Scientist: The target is a bacterial DinB family protein: MAATSKDELLAVTHKEFEKLQQALEKVEADFAVAKDADDTSIKDIVGHRTNWIHLFLGWYEDGRAGKEVFFPAKGYKWNDLKQYNATIRAQQSDLGWSDARSALQTAHDDLVDFITGKSDADLYGGPMEGANNDWTPGRWAEAAGPSHFRSAAKYIRARLRAQTTPTADRNA

The starting minibinder is: GALSLEEMARRLLQRHPDPAFSDLNPFDDDFTEQFLEFLRQHAPEVADEFRPLSPEEQRARLKRLYALIFFGGPGAADFFQ

Computed backbone of the complex, before any changes:
């Protein structure tokens, strides 16, 4: 169930990012850039979470300022998300593993600062300004932050397990 | 037979949103069960379309249905990964 208060949102953000950090500590740089069967690496997963936090913060800021908000981003509609995400992965291709991790840490810290600076009413009092659905700012923040951290941690743990399991058994 | 995602969405929107339906979280481990329970109560013929699917296929297709309804396109389901 989604968080319904600022305190719950901060708690789940801390909890899920800690789990993600623990998984990331086990990842060697050479393995971080190794692509899976879907042309996706652990580094790509990290960059994806960094980018989506930045998008959320921008959506909120633009909506509060009365500016037009583009979902997910200018030039893309939600149905274009697969293409949009692939474009972001290509843009991030030159970023090294250490820098990708630092960028994620910075994005997380920015998200925590954002949540800390808001009231319960700001986060859960009504739909986010500029959005075309009923999701509150807190709901969007949860999706961009802790929910993405949890799914990233699950992905990384699965990649680490596959690293120690013979490929034939995994694919049989 | 088989209902398209667009037809499923149309039937649900015609029966109007329930606050519990809008509170579903596609990231949650229990998302599939909660959405299927809502469908069984409010649109059983839509719920029936998911019965033969594996749990993984149910989750993926339910995320696409949720994305279509609340985000305007099933492609938004990639956000829930």
């Amino acid at each position: 169930m989604a968080a319904t208060s600022k305190d719950e949102l901060l708690a789940v953000t801390h909890k899920e990012f800690e789990k993600l950090q623990q998984a990331l500590e086990k990842v060697e740089a050479d393995f971080a850039v190794a692509k899976d069967a879907d042309d996706t690496s652990i580094k790509d997963i990290v960059g994806h979470r960094t980018n989506w936090i930045h998008l959320f913060l921008g959506w909120y800021e633009d909506g509060r300022a009365g500016k037009e908000v583009f979902f997910p981003a200018k030039g893309y509609k939600w149905n274009d998300l697969k293409q949009y995400n692939a474009t972001i992965r290509a843009q991030q291709s030159d970023l090294g593993w250490s820098d990708a991790r630092s960028a994620l840490q910075t994005a997380h810290d920015d998200l925590v600062d954002f949540i800390t600076g808001k009231s319960d009413a700001d986060l859960y009092g009504g739909p986010m300004e500029g959005a075309n659905n009923d999701w509150t700012p807190g709901r969007w923040a949860e999706a961009a932050g802790p929910s993405h951290f949890r799914s990233a941690a699950k992905y990384i743990r699965a990649r680490l397990r596959a690293q120690t399991t013979p490929t034939a058994d995994r694919n049989a | 037979g088989a209902l398209s995602l667009e037809e499923m969405a149309r039937r649900l929107l015609q029966r109007h949103p329930d606050p519990a339906f809008s509170d579903l979280n596609p990231f949650d481990d229990d998302f599939t069960e909660q959405f299927l329970e809502f469908l069984r109560q409010h649109a059983p013929e839509v719920a029936d379309e998911f019965r033969p699917l594996s749990p993984e296929e149910q989750r993926a297709r339910l995320k696409r249905l949720y994305a279509l309804i609340f985000f305007g396109g099933p492609g938004a389901a990639d956000f829930f990964q």

Colleague: Every structure and binding effect here comes from computation, not experiment.

Scientist: Binder Asp18, in helix 2, has no stable target contact. Can p.Asp18Arg be regarded as beneficial?

Colleague: Yes, the predicted benefit is large, and this becomes the baseline. Arg18 has no stable contact either, so nothing direct explains it. Elsewhere, binder Tyr66 and Asp78 gain bonds to target Arg139 and Lys82, while binder Asp28 loses its bonds.

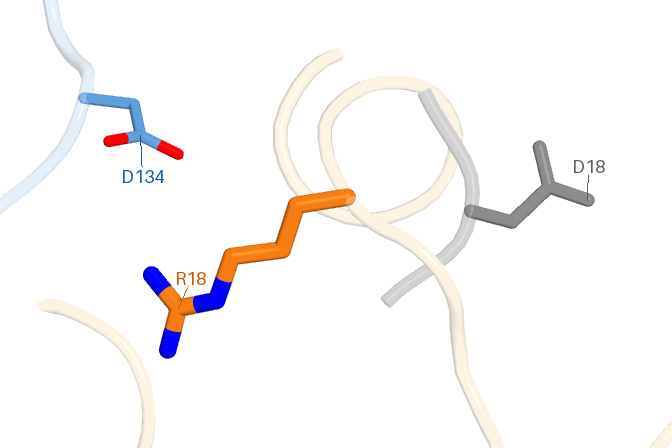
The p.Asp18Arg site near target Asp134, with the old binder overlaid on the new pose (old side chain gray, new orange, target blue). Dashes in these pictures mark polar contacts in a single prediction; some don't hold up in repeat predictions, and the text doesn't count them.

Scientist: In binder helix 6, Pro74 grazes target Asn79, and Gly75 hydrogen-bonds to it through the backbone. Does p.Pro74Leu/p.Gly75Met represent an improvement?

Colleague: No, a large predicted regression. No reliable binding arrangement emerges, so contacts cannot explain it.

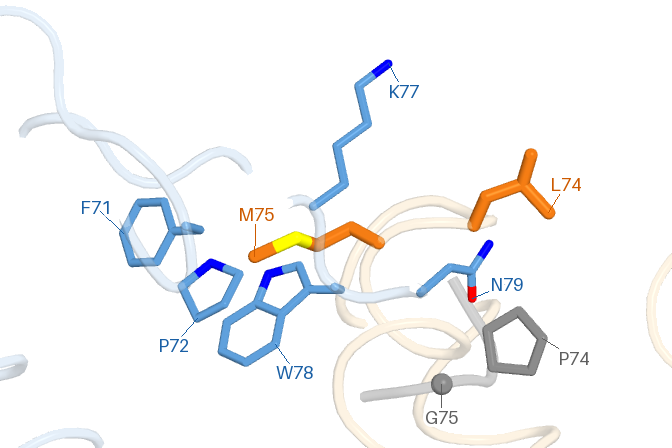
The p.Pro74Leu/p.Gly75Met mutant overlaid on the earlier pose, near target Trp78 and Asn79.

Scientist: Binder Phe71, in helix 5, rests against target Trp78, Trp135 and Trp140. Would p.Phe71Tyr/p.Gly75Ser, which also changes that glycine, beat the baseline?

Colleague: Probably not; it is expected to fall far short. Ser75 adds hydrogen bonds to target Asn79 and Lys82, but Tyr71 loses Trp135. A hydroxyl may suit this nonpolar patch poorly, though neither replacement is isolated.

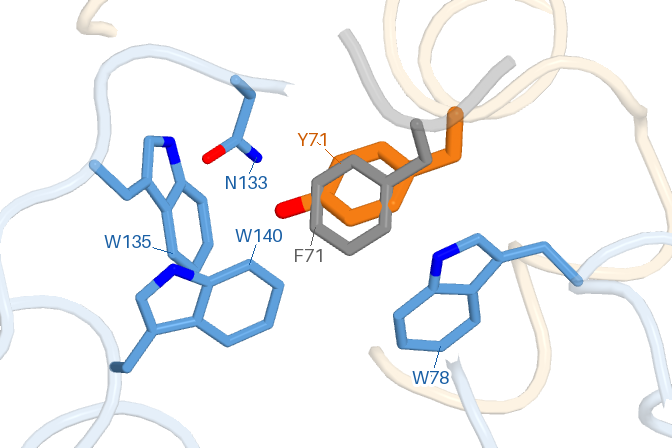
The p.Phe71Tyr replacement among target Trp78, Trp135 and Trp140.

Scientist: Binder Ala67, in helix 5, makes no lasting contact. Is the binder improved by changing it alongside Pro74, in p.Ala67Gln/p.Pro74Val?

Colleague: It appears not; predicted binding worsens sharply. The binder cannot be placed confidently, leaving the cause open.

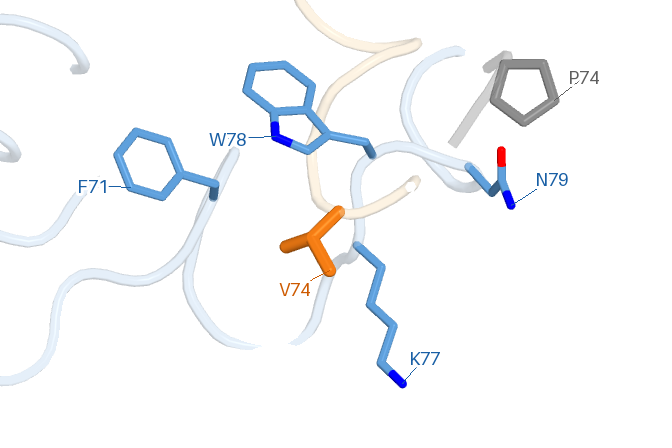
The p.Pro74Val replacement overlaid on the earlier pose, near target Trp78 and Asn79.

Scientist: Binder Phe79, in helix 6, nestles among target Trp52, Trp78, Trp135, Trp140, Ala143 and His148. Can p.Pro74Glu/p.Phe79Trp be considered beneficial?

Colleague: Yes, it is predicted to help, and both replacements enter the baseline. Glu74 makes a backbone hydrogen bond to target Asn79. Trp79 loses Trp135 but reaches target Trp59, Leu81 and Ala144. Either the bond or the broader ring could be responsible.

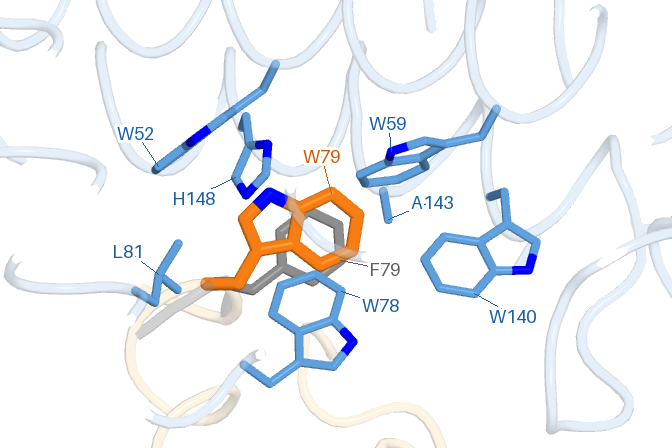
The p.Phe79Trp replacement among target Trp52, Trp59, Leu81 and His148.

Scientist: Binder Tyr66, in helix 5, hydrogen-bonds to target Trp135 and Arg139, and Gly75 still bonds to Asn79. Is p.Tyr66Phe/p.Gly75Ser an improvement?

Colleague: No, a computed regression. Phe66 still touches Trp135 but, lacking the hydroxyl, loses those hydrogen bonds. Ser75 adds one to Asn79. The missing hydroxyl may matter, although both mutants carrying Ser75 fare worse.

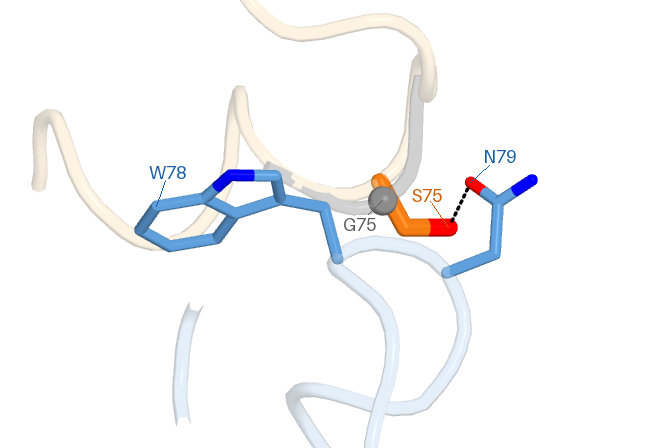
The p.Gly75Ser replacement beside target Trp78 and Asn79.

Scientist: Binder loop residue Phe27 lies against target Ala143, Ser147 and His148, while Ala76 in binder helix 6 touches target Trp78. If built, would p.Phe27Tyr/p.Ala76Phe beat the baseline?

Colleague: Probably not; predictions put it far behind. There is no trustworthy pose. Both side chains grow, so crowding is possible, but that is conjecture.

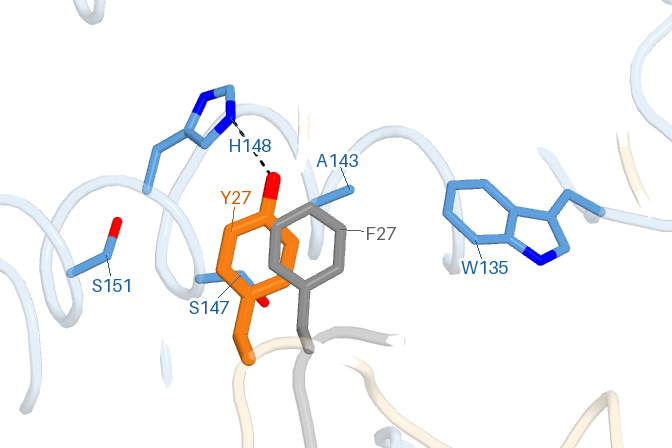
The p.Phe27Tyr replacement near target Ala143, Ser147 and His148.

Scientist: Binder Pro19, in helix 2, brushes target Asp134, and binder Trp79 occupies the tryptophan-lined pocket. Is the binder improved by p.Pro19Ser/p.Trp79Phe?

Colleague: It appears so in the predictions, and this becomes the baseline. Ser19 hydrogen-bonds to Asp134 through its backbone, perhaps using the amide hydrogen that proline lacks. Phe79 regains target Trp135, which binder Phe70 and Phe80 now also touch. These paired replacements cannot settle which ring suits position 79 better.

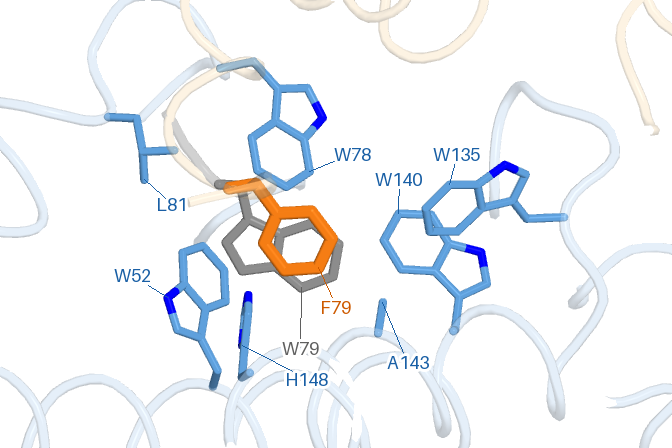
The p.Trp79Phe replacement among target Trp52, Trp78, Trp135 and Trp140.

Scientist: Binder loop residue Asn25 skims target Met1, Ala2 and Arg139, while Phe71 sits on the target's tryptophans. Can p.Asn25Asp/p.Phe71Trp be regarded as beneficial?

Colleague: No, it is modelled as detrimental. Asp25 gains a salt bridge to Arg139 and Trp71 keeps the same partners, but binder Ser19, Asp28 and Tyr66 lose hydrogen bonds. Either replacement might shift the binder enough to break them.

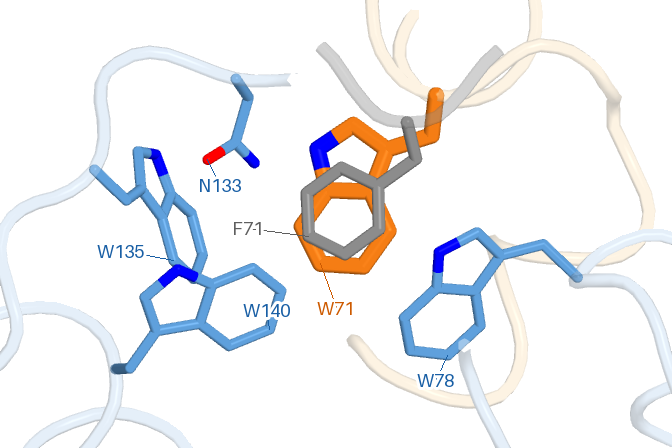
The p.Phe71Trp replacement against target Trp78, Trp135 and Trp140.

Scientist: Does p.Ser19Asn/p.Phe71Val, changing the binder's Asp134 partner and that same ring, represent an improvement?

Colleague: No, a steep predicted regression. Asn19 only grazes target Asp134, Val71 retains only target Trp78, and binder Phe79 loses Trp135. Valine is probably too short to span the tryptophans, though the lost hydrogen bond may contribute.

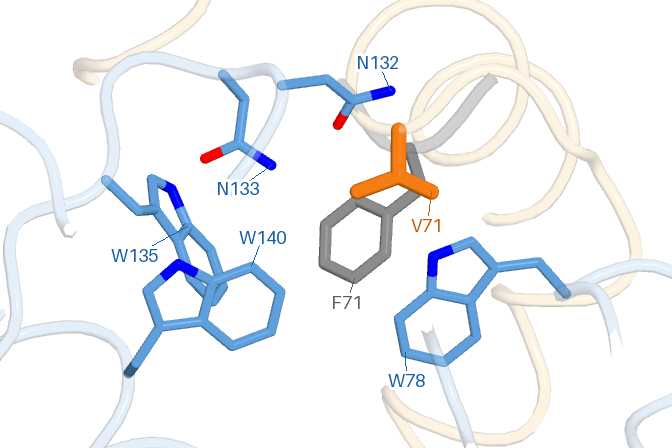
The p.Phe71Val replacement near target Trp78, Trp135 and Trp140.

Scientist: Binder Phe70, in helix 5, touches target Asn133 and Trp135, with a backbone bond to Asn133. Gly73, in a binder loop, brushes target Trp78 and Asn79. Would p.Phe70Gln/p.Gly73Asp beat the baseline?

Colleague: Probably not; they are predicted to be about even. Gln70 keeps only the backbone bond. Asp73 leans on Trp78 and bonds to Asn79, which loses its bonds to binder Glu74 and Gly75. Gains and losses may cancel.

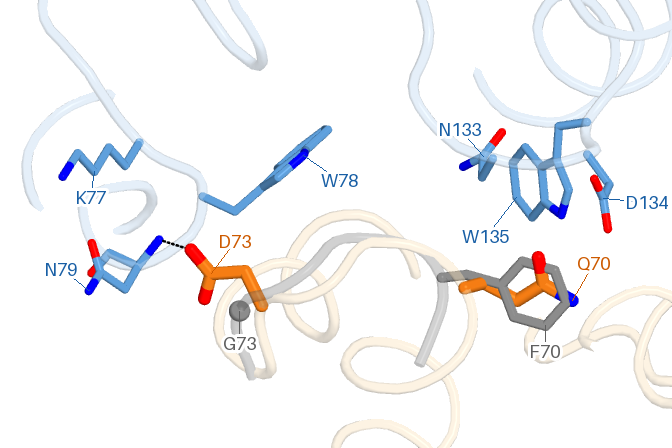
The p.Phe70Gln/p.Gly73Asp replacements with target Trp78, Asn79, Asn133 and Trp135.

Scientist: Is the binder improved by changing that lightly touching glycine alone, with p.Gly73Tyr?

Colleague: It appears not; computed binding hardly changes, so the baseline stays. Tyr73 lies against target Lys77, Trp78 and Asn79, but binder Ser19 and Glu74 lose their hydrogen bonds, possibly offsetting the added packing.

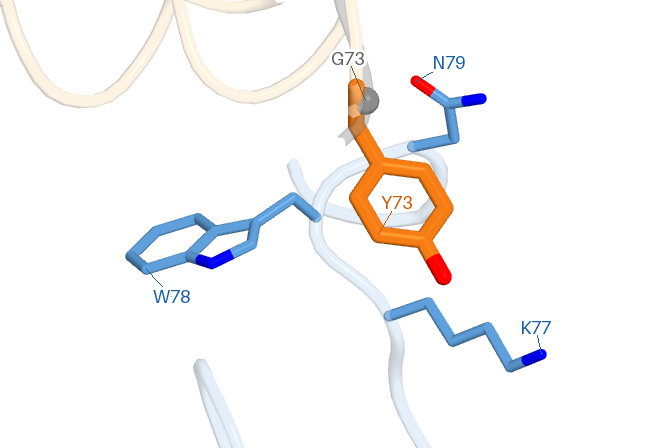
The p.Gly73Tyr replacement beside target Lys77, Trp78 and Asn79.

Scientist: Binder Phe79 fills the aromatic pocket, its backbone bonded to target His148. Can p.Phe79Leu be considered beneficial?

Colleague: No, it is predicted to be detrimental. Leu79 keeps target Trp52, Trp78 and Ala143 but loses Trp135, Trp140 and His148, and its backbone bond moves to Ser147. This lone replacement suggests that hydrophobicity is insufficient and the pocket prefers a broad, flat ring.

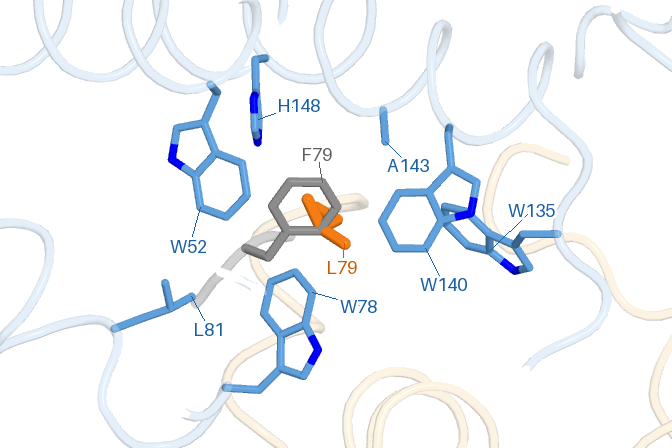
The p.Phe79Leu replacement among target Trp52, Trp78, Trp140 and His148.

Scientist: Binder Phe27 covers target Ala143, Ser147 and His148, and Glu74 bonds to target Asn79. Is p.Phe27Gln/p.Glu74Tyr an improvement?

Colleague: No, a large computed regression. Tyr74 preserves the backbone bond, but Gln27 touches only Ser147, and binder Ser19 and Asp78 lose their polar links. A flexible, polar side chain probably covers this helical surface poorly, though Tyr74 may share the blame.

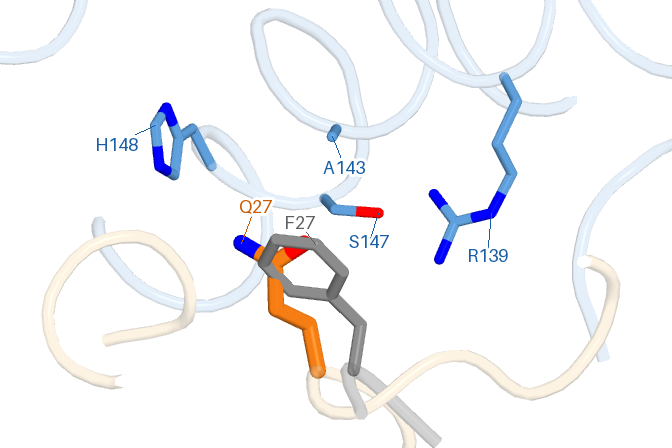
The p.Phe27Gln replacement near target Ala143, Ser147 and His148.

Scientist: Would p.Phe27Ile/p.Phe79Ile, replacing the binder's rings on that surface and in the pocket, beat the baseline?

Colleague: Probably not; it is expected to fall far short. Ile27 keeps target Ser147 but trades Ala143 and His148 for Ala2 and Glu142. Ile79 stops packing against target Trp135, Ala143 and His148. Branched side chains seem to be poor substitutes for these rings, although their separate costs are unknown.

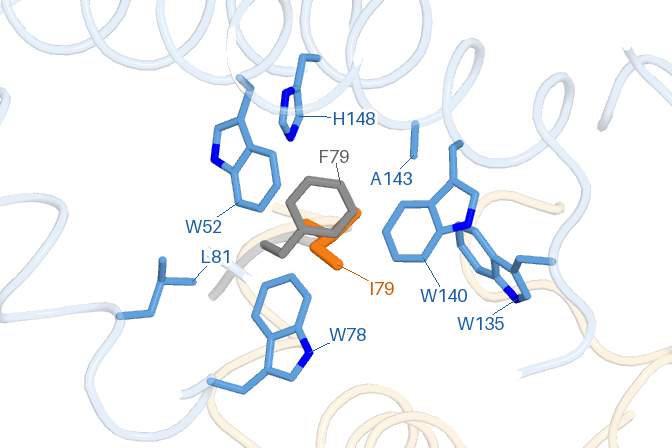
The p.Phe79Ile replacement among target Trp52, Trp78, Trp140 and His148.

Scientist: Which design ranks best overall?

Colleague: The one carrying p.Asp18Arg/p.Pro19Ser/p.Pro74Glu, predicted to bind far better than the start: GALSLEEMARRLLQRHPRSAFSDLNPFDDDFTEQFLEFLRQHAPEVADEFRPLSPEEQRARLKRLYALIFFGGEGAADFFQ

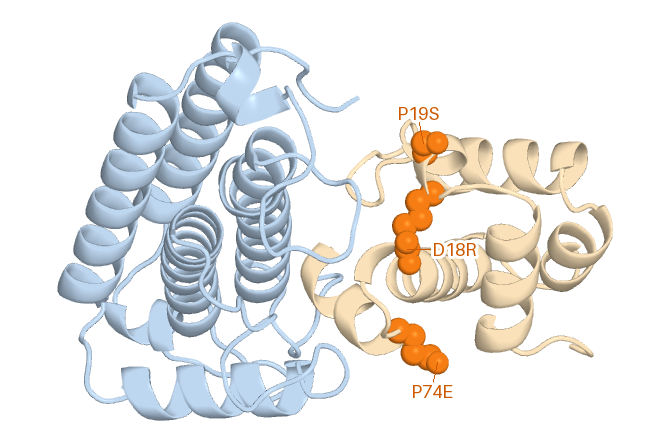
The final complex, with the target pale blue, the binder pale orange and side chains differing from the start as orange spheres.

Scientist: What does this target want from a binder?

Colleague: The predictions favor aromatic packing: Phe71 across the target's tryptophans, phenylalanine or possibly tryptophan at binder position 79 in the pocket, and Phe27 against target Ala143, Ser147 and His148. Around that core, the best design has hydrogen bonds from binder Tyr66 to target Trp135, from Ser19's backbone to target Asp134, and from the Glu74 and Gly75 backbones to target Asn79. Binder Asp29 pairs with target Arg150 and Lys154, and binder Asp78 with target Lys82. Arginine is strongly preferred over aspartate at binder position 18, for unclear reasons.

The predictions argue against aliphatic side chains at binder position 79 and, on evidence from paired replacements only, against altering Phe27, Phe71 or Gly75. Extra bulk at position 73 brings no expected gain, as its new contacts come with the loss of existing hydrogen bonds.